The target is a DUF7710 domain-containing protein from Bacteroidota, possibly just one domain of it: MTEVWVFHGAGGRFTSGVFSTQAQAEVFINRYRLTGILTKYPVDSSAYDWAIQEKLFTPTKPAHYEAGFIQRFTTASQEHYHYDPDDLG

The starting binder is a nanobody: QVQLQESGGGLVQAGGSLRLSCAASGSIDDDYLLGWYRQAPGKQRELVAHSTYEGNTMYADSVKGRFTISRDNAKNTVYLQMNSLKPEDTAVYYCNAHDIAGDILGGHYWGQGTQVTVSS

The site includes two target loops, Lys55 to Lys61 and Phe73 to Ser77, and the helical residues Phe69 and Arg72 between them. It extends onto strands carrying His8, Ile37, His80 and His82. Numbering is sequential along each chain, with no antibody scheme. All structures and outcomes here come from computation rather than measurement.

## Round 1

In the binder's CDR3, Ile100 touches target Phe57, Phe69 and Phe73, and Ala101 touches target Phe69 and Arg72. Ile104 and Leu105 both meet target His8. Is there any binding benefit from I100Q, A101Q, I104L and L105Y?

Yes, a predicted benefit, and this becomes the running best. Gln101 adds a side-chain hydrogen bond to target Arg72, Leu104 reaches target Tyr41 and Thr74, and Tyr105 covers target Ala10, Gly36 and Ile37. Together these gains may outweigh Gln100 keeping only Phe73 of the three target rings.

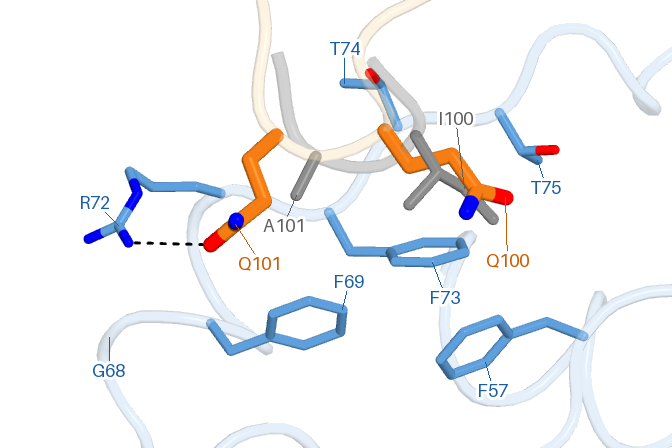
I100Q and A101Q near target Phe69, Arg72 and Phe73, with old side chains gray, new ones orange and target residues blue. Dashes in these pictures mark polar contacts in a single prediction; the discussion ignores those that don't recur across predictions.

## Round 2

Binder Asp31 hydrogen-bonds to target His64, while Leu33, Gln100 and Tyr105 touch target Ala76, Phe73 and Ile37, respectively. Would a variant with D31A, L33V, Q100E and Y105H outcompete the running best?

No, it is predicted to lose badly. It has no reliable modelled position on the target, so contacts cannot explain the loss.

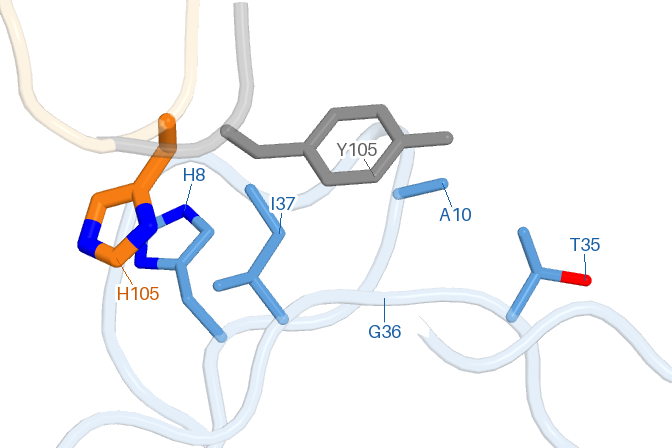
Y105H near target Ala10, Gly36 and Ile37.

## Round 3

Met58, in the binder's CDR2, rests against target Leu56. Is M58K predicted to improve on the running best?

Yes, and it is carried forward. Lys58 lies against target Ser77 and hydrogen-bonds to its backbone. Lysine probably suits this spot because it keeps a long carbon chain while adding a hydrogen-bond donor.

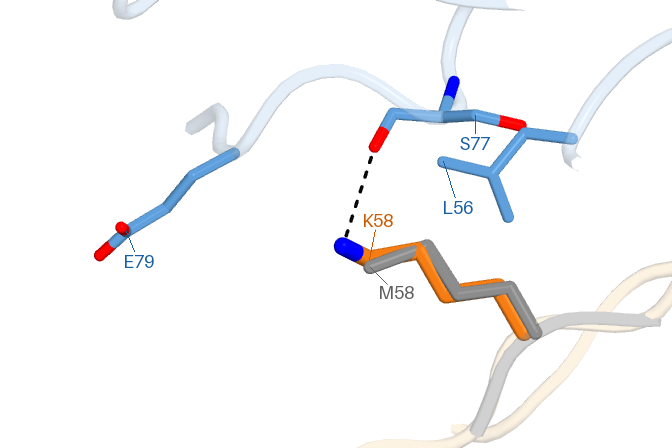
M58K near target Leu56, Ser77 and Glu79.

## Round 4

Binder Asp30 forms a salt bridge with target Lys61, and Leu33, Glu54 and Gln101 meet target Ala76, Thr60 and Arg72, respectively. Suppose D30E, L33D, E54P and Q101E are swapped in. Is that an upgrade?

No, a large predicted downgrade, with no dependable structure of the complex. A charge beside target Ala76 or a proline constraining CDR2 could hurt, but neither is tested alone.

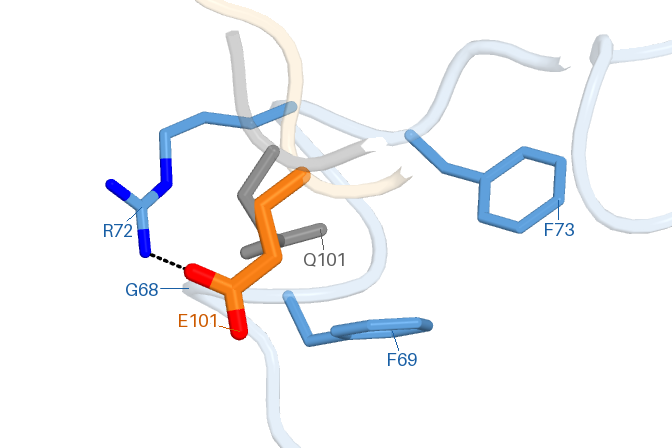
Q101E near target Phe69 and Arg72.

## Round 5

Binder Asp30, Glu54, Gln100 and Gln101 contact target Lys61, Thr60, Phe73 and Arg72, respectively. After D30R, E54W, Q100N and Q101E, does binding go down?

Yes, predicted binding falls steeply, and the binder's placement is uncertain. Arg30 may repel target Lys61, and Glu101 lacks glutamine's side-chain donor, though the blame cannot be divided.

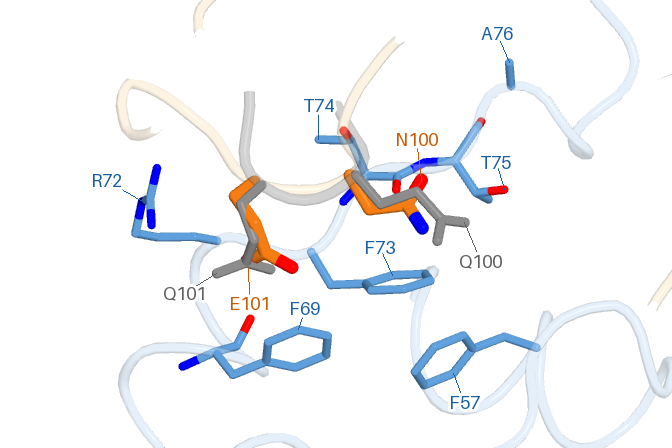
Q101E and Q100N, laid onto the earlier design's pose, near target Phe69, Arg72 and Phe73.

## Round 6

Binder Asn56 hydrogen-bonds to target Lys55 and Thr58, and Gln101 to target Phe69 and Arg72. Glu54 touches target Thr60, and Leu104 target Tyr41 and Thr74. Do E54Q, N56S, Q101A and L104I bring any benefit?

None. They are a severe predicted liability, and no convincing complex emerges. Removing two hydrogen-bonding amides may loosen CDR2 and CDR3 at once.

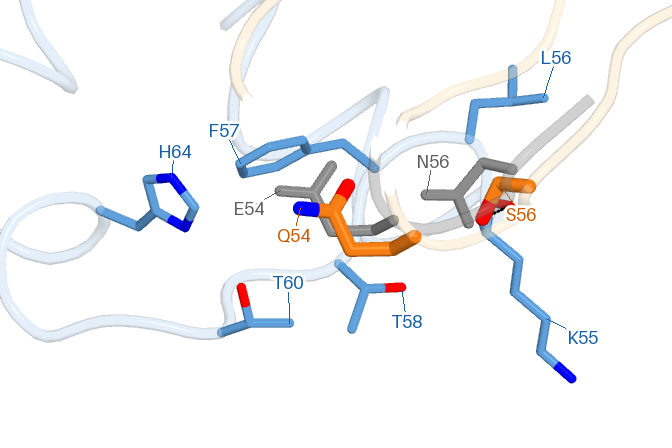
N56S and E54Q near target Lys55, Thr58 and Thr60.

## Round 7

Binder Asn56 and Gln101 make the bonds just described, while Tyr105 covers target Ala10 and Thr35 to Ile37, and His108 meets target His82. Would a variant with N56K, Q101G, Y105V and H108F outcompete the running best?

No, it is expected to lose by a wide margin. There are no trustworthy new contacts to read, but losing both amides and tyrosine's broad ring is a plausible cause.

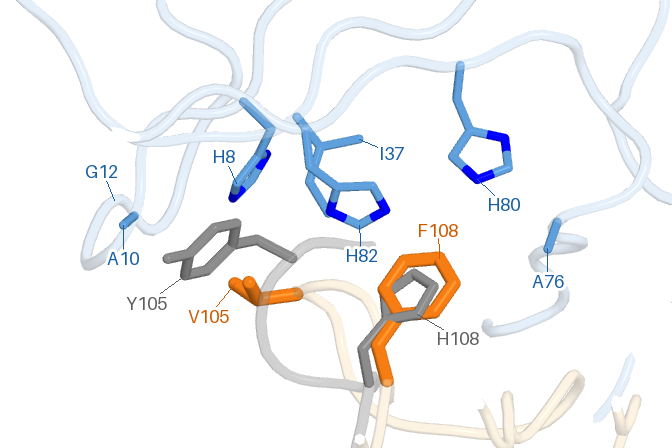
Y105V and H108F near target Ala10, Ile37 and His82.

## Round 8

Binder Leu33 sits against target Ala76, and Leu104 against target Tyr41 and Thr74. Are L33S and L104F predicted to be an improvement?

No, a step backward. Ser33 only grazes target Ala76, and Phe104 trades target Tyr41 for His8. Binder Gln100 and Gly102 lose hydrogen bonds to target Thr75 and Thr74. Serine may be too small, or the bulkier ring may shift CDR3.

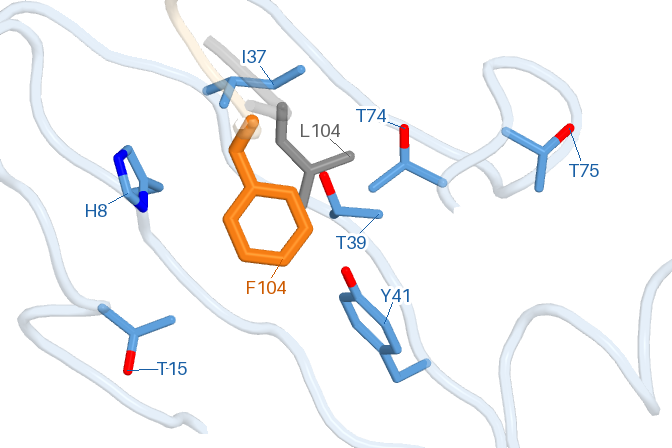
L104F near target His8, Tyr41 and Thr74.

## Round 9

Binder Gln101 lies against target Phe69 and Arg72, hydrogen-bonding to the arginine and to the phenylalanine's backbone. Suppose Q101Y is swapped in. Is that an upgrade?

No, a large computed downgrade. Tyr101 touches both residues but makes none of those bonds, and neighboring Gln100 loses its bond to target Thr75. A ring apparently cannot replace a well-placed amide, even when it carries a hydroxyl.

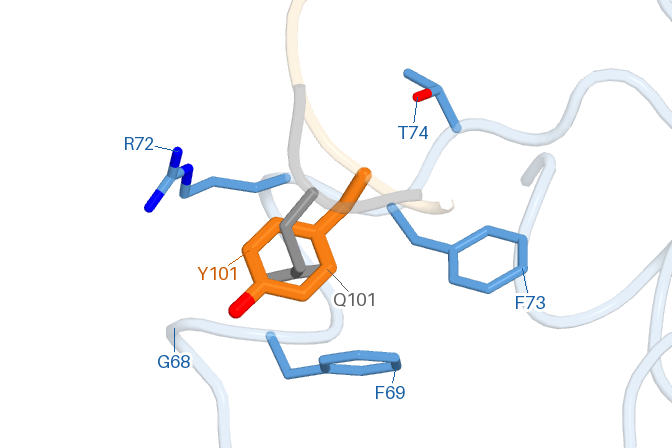
Q101Y near target Phe69 and Arg72.

## Round 10

Binder Leu33 touches target Ala76, while Gln100 touches target Phe73 and hydrogen-bonds to Thr74 and Thr75. After L33T and Q100T, does binding go down?

Yes, it is predicted to drop. Thr33 has no consistent contact, and Thr100 keeps its backbone bond to target Thr74 but loses the bond to Thr75. Either threonine may simply lack the reach.

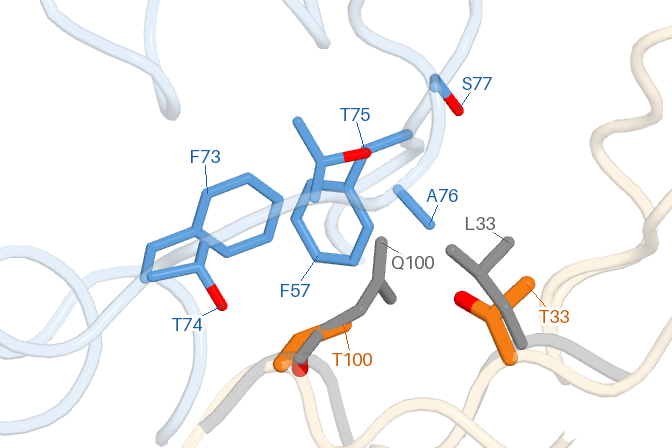
Q100T and L33T near target Phe73, Thr75 and Ala76.

## Round 11

Binder Asn56, Gln100 and Gly102 hydrogen-bond to target Thr58, Thr75 and Thr74, respectively, and Leu104 touches target Tyr41. Is there any benefit from N56T, Q100M, G102R and L104I?

None; the set is a predicted liability. Thr56 only touches target Leu56, and Met100 gains target Phe57 but drops the Thr75 bond. Arg102 keeps its backbone bond, and Ile104 moves to target Ile37 and Thr75. The lost hydrogen bonds may cost more than the new packing repays.

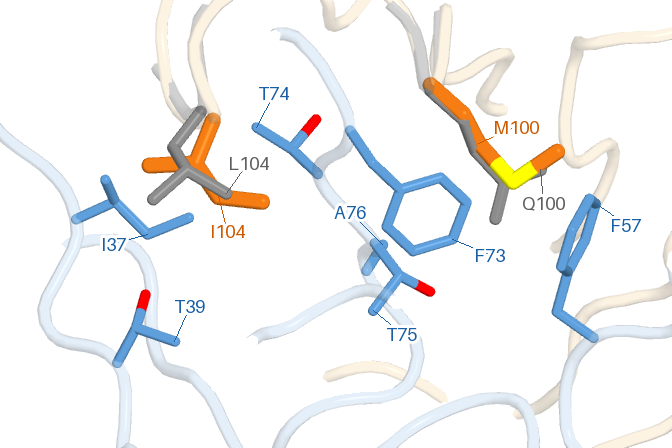
Q100M and L104I near target Ile37, Phe57, Phe73 and Thr75.

## Round 12

Binder Gln100 and Gln101 combine hydrogen bonding with packing against target Phe73 and Phe69, respectively. Would a variant with Q100M and Q101I outcompete the running best?

No, it is expected to lose. Met100 meets target Phe57 and pairs with the backbone of Thr74 and Thr75. Ile101 touches target Phe69, Arg72 and Phe73 without hydrogen bonds. Although aromatic, this patch seems to reward a polar partner.

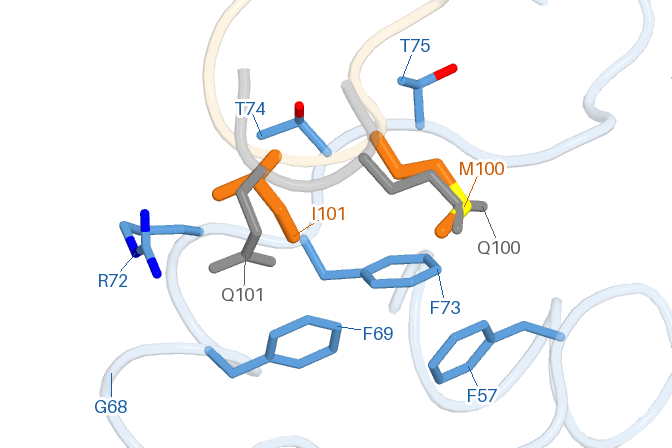
Q100M and Q101I near target Phe57, Phe69, Arg72 and Phe73.

## Round 13

Binder Gln101 both touches and hydrogen-bonds to target Phe69 and Arg72. Is Q101V predicted to be an improvement?

No, a long step backward. Val101 keeps the packing but loses the bonds, and the bond from Gln100 to target Thr75 goes too. Small valine and large tyrosine fare alike, which suggests that the missing amide matters more than size.

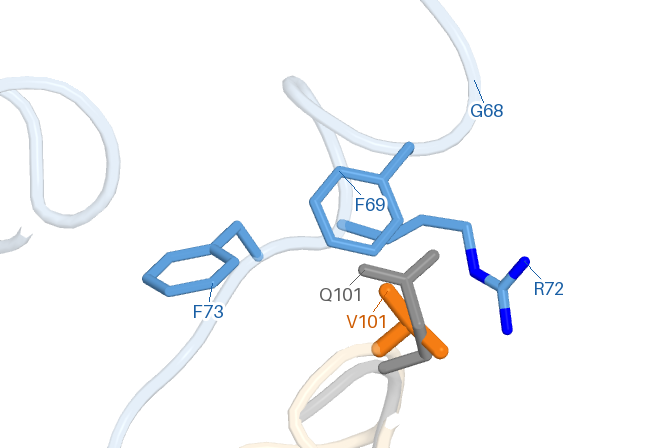
Q101V near target Phe69, Arg72 and Phe73.

## Round 14

Binder His98 lies along target Thr74 to Ala76, hydrogen-bonding to the Ala76 backbone. Glu54 touches target Thr60, and Asn56 and Gln101 bond around target Thr58 and Arg72. Would swapping in E54Q, N56S, H98F and Q101A be an upgrade?

No, a large predicted downgrade. Gln54 and Phe98 preserve the packing, though Phe98 loses histidine's bond. Ser56 lets go of target Thr58, and Ala101 retains only a backbone bond to target Arg72 and contact with Phe69. The two shortened side chains are the likeliest cause.

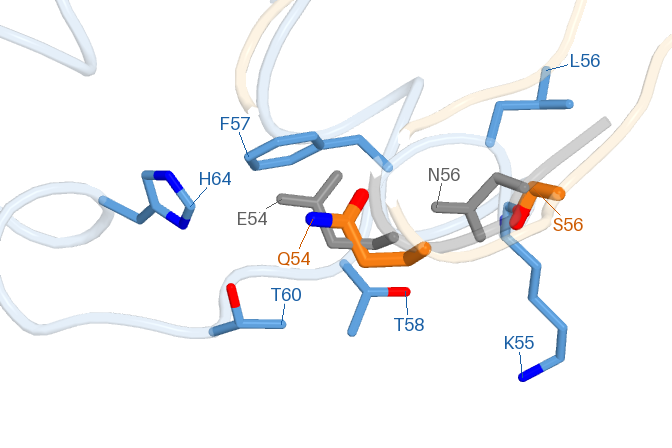
N56S and E54Q near target Lys55, Leu56, Thr58 and Thr60.

## Round 15

Binder Glu54 still meets target Thr60, and His98 target Thr74 to Ala76. After just E54Q and H98F, does binding go down?

No, predicted binding goes up, and both mutations join the running best. Gln54 reaches target Thr58 as well as Thr60, and Phe98 covers the same three residues as histidine. Shedding a charge or burying a less polar ring may help, but neither is isolated. The comparison also ties the previous round's loss to N56S, Q101A or both.

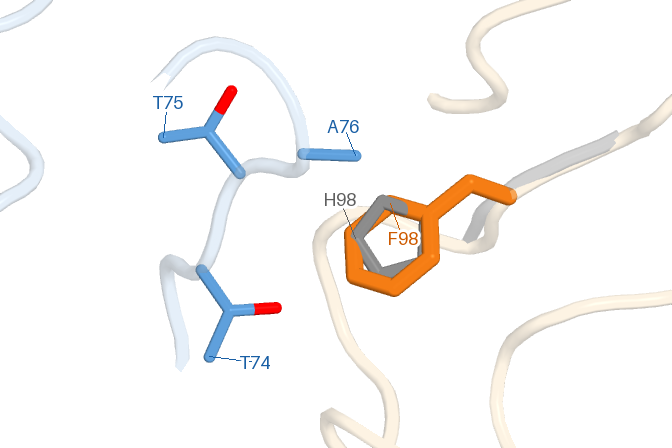
H98F near target Thr74, Thr75 and Ala76.

## Round 16

Binder Asp30 pairs with target Lys61, Asp31 hydrogen-bonds to target His64, and Gln54 and Asn56 both meet target Thr58. Is there any benefit from D30I, D31I, Q54R and N56D?

None. The predicted loss is large, and the model cannot place the binder reliably. Possible reasons are that isoleucine cannot make the aspartates' polar contacts and that Asp56 has no side-chain donor for the target backbone.

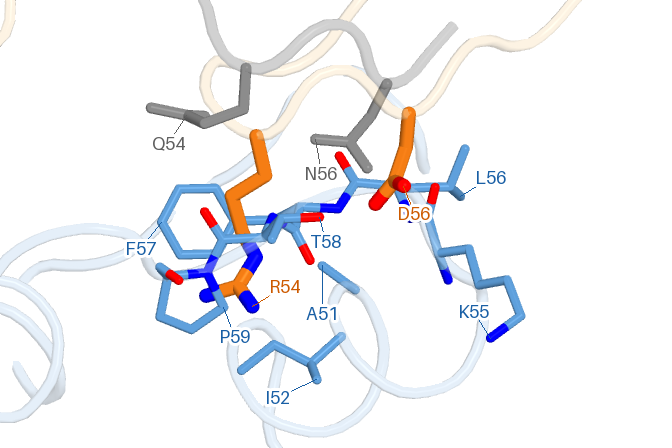
Q54R and N56D, laid onto the earlier design's pose, near target Lys55, Leu56 and Thr58.

## Round 17

Binder His108 rests against target His82. Would the H108L variant outcompete the running best?

No, it is predicted to lose. Leu108 only brushes target Ile37 and His82, and binder Tyr105 slips off target Gly36. A flat ring probably fits against the target histidine better than a branched chain.

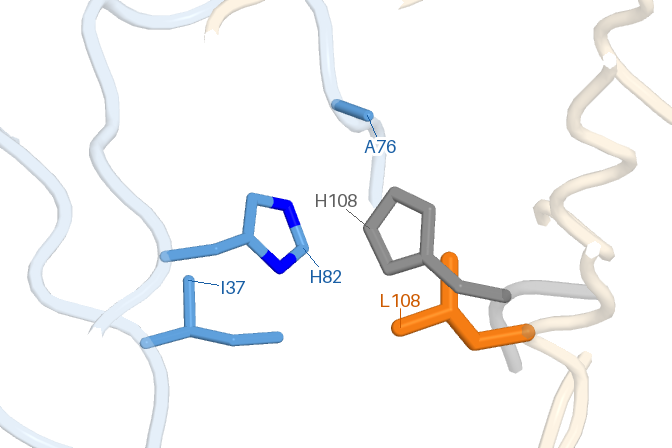
H108L near target Ile37, Ala76 and His82.

## What the target wants

The overall best design comes from round 15: QVQLQESGGGLVQAGGSLRLSCAASGSIDDDYLLGWYRQAPGKQRELVAHSTYQGNTKYADSVKGRFTISRDNAKNTVYLQMNSLKPEDTAVYYCNAFDQQGDLYGGHYWGQGTQVTVSS

It carries E54Q, M58K, H98F, I100Q, A101Q, I104L and L105Y. Its predicted binding is far better than the starting design's, with moderate confidence in the interface.

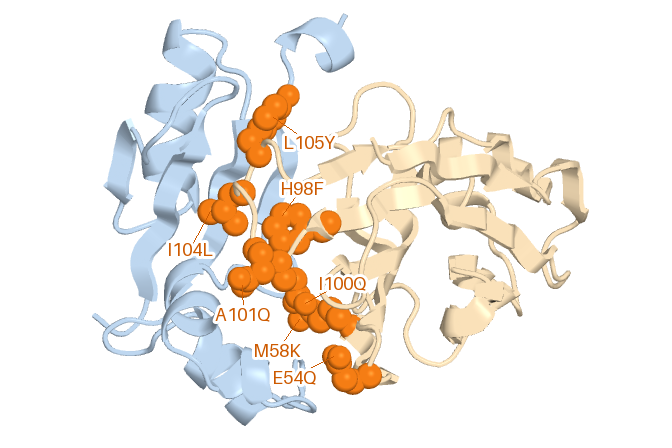
The final complex, with the target pale blue, the binder pale orange and side chains that differ from the start as orange spheres.

The predictions most clearly favor glutamine at binder position 101, where it packs and hydrogen-bonds beside target Phe69 and Arg72. They also favor Asn56 against target Lys55 to Thr58, and Gln100 beside target Phe73, though this evidence comes from combined mutations. Lysine beats methionine at binder position 58, even though its bond to target Ser77 is absent from the final model.

Around these polar residues, the favored design packs Leu33 and Phe98 against target Ala76, Leu104 against target His8, Tyr105 over target Thr35 to Ile37, and His108 against target His82. It also keeps Asp30 paired with target Lys61. The predictions argue against replacing the binder's amides at 56, 100 and 101, shortening Leu33, or exchanging His108 for leucine. Even beside this target's phenylalanines, hydrophobic contact appears to be a poor substitute for well-placed hydrogen bonds.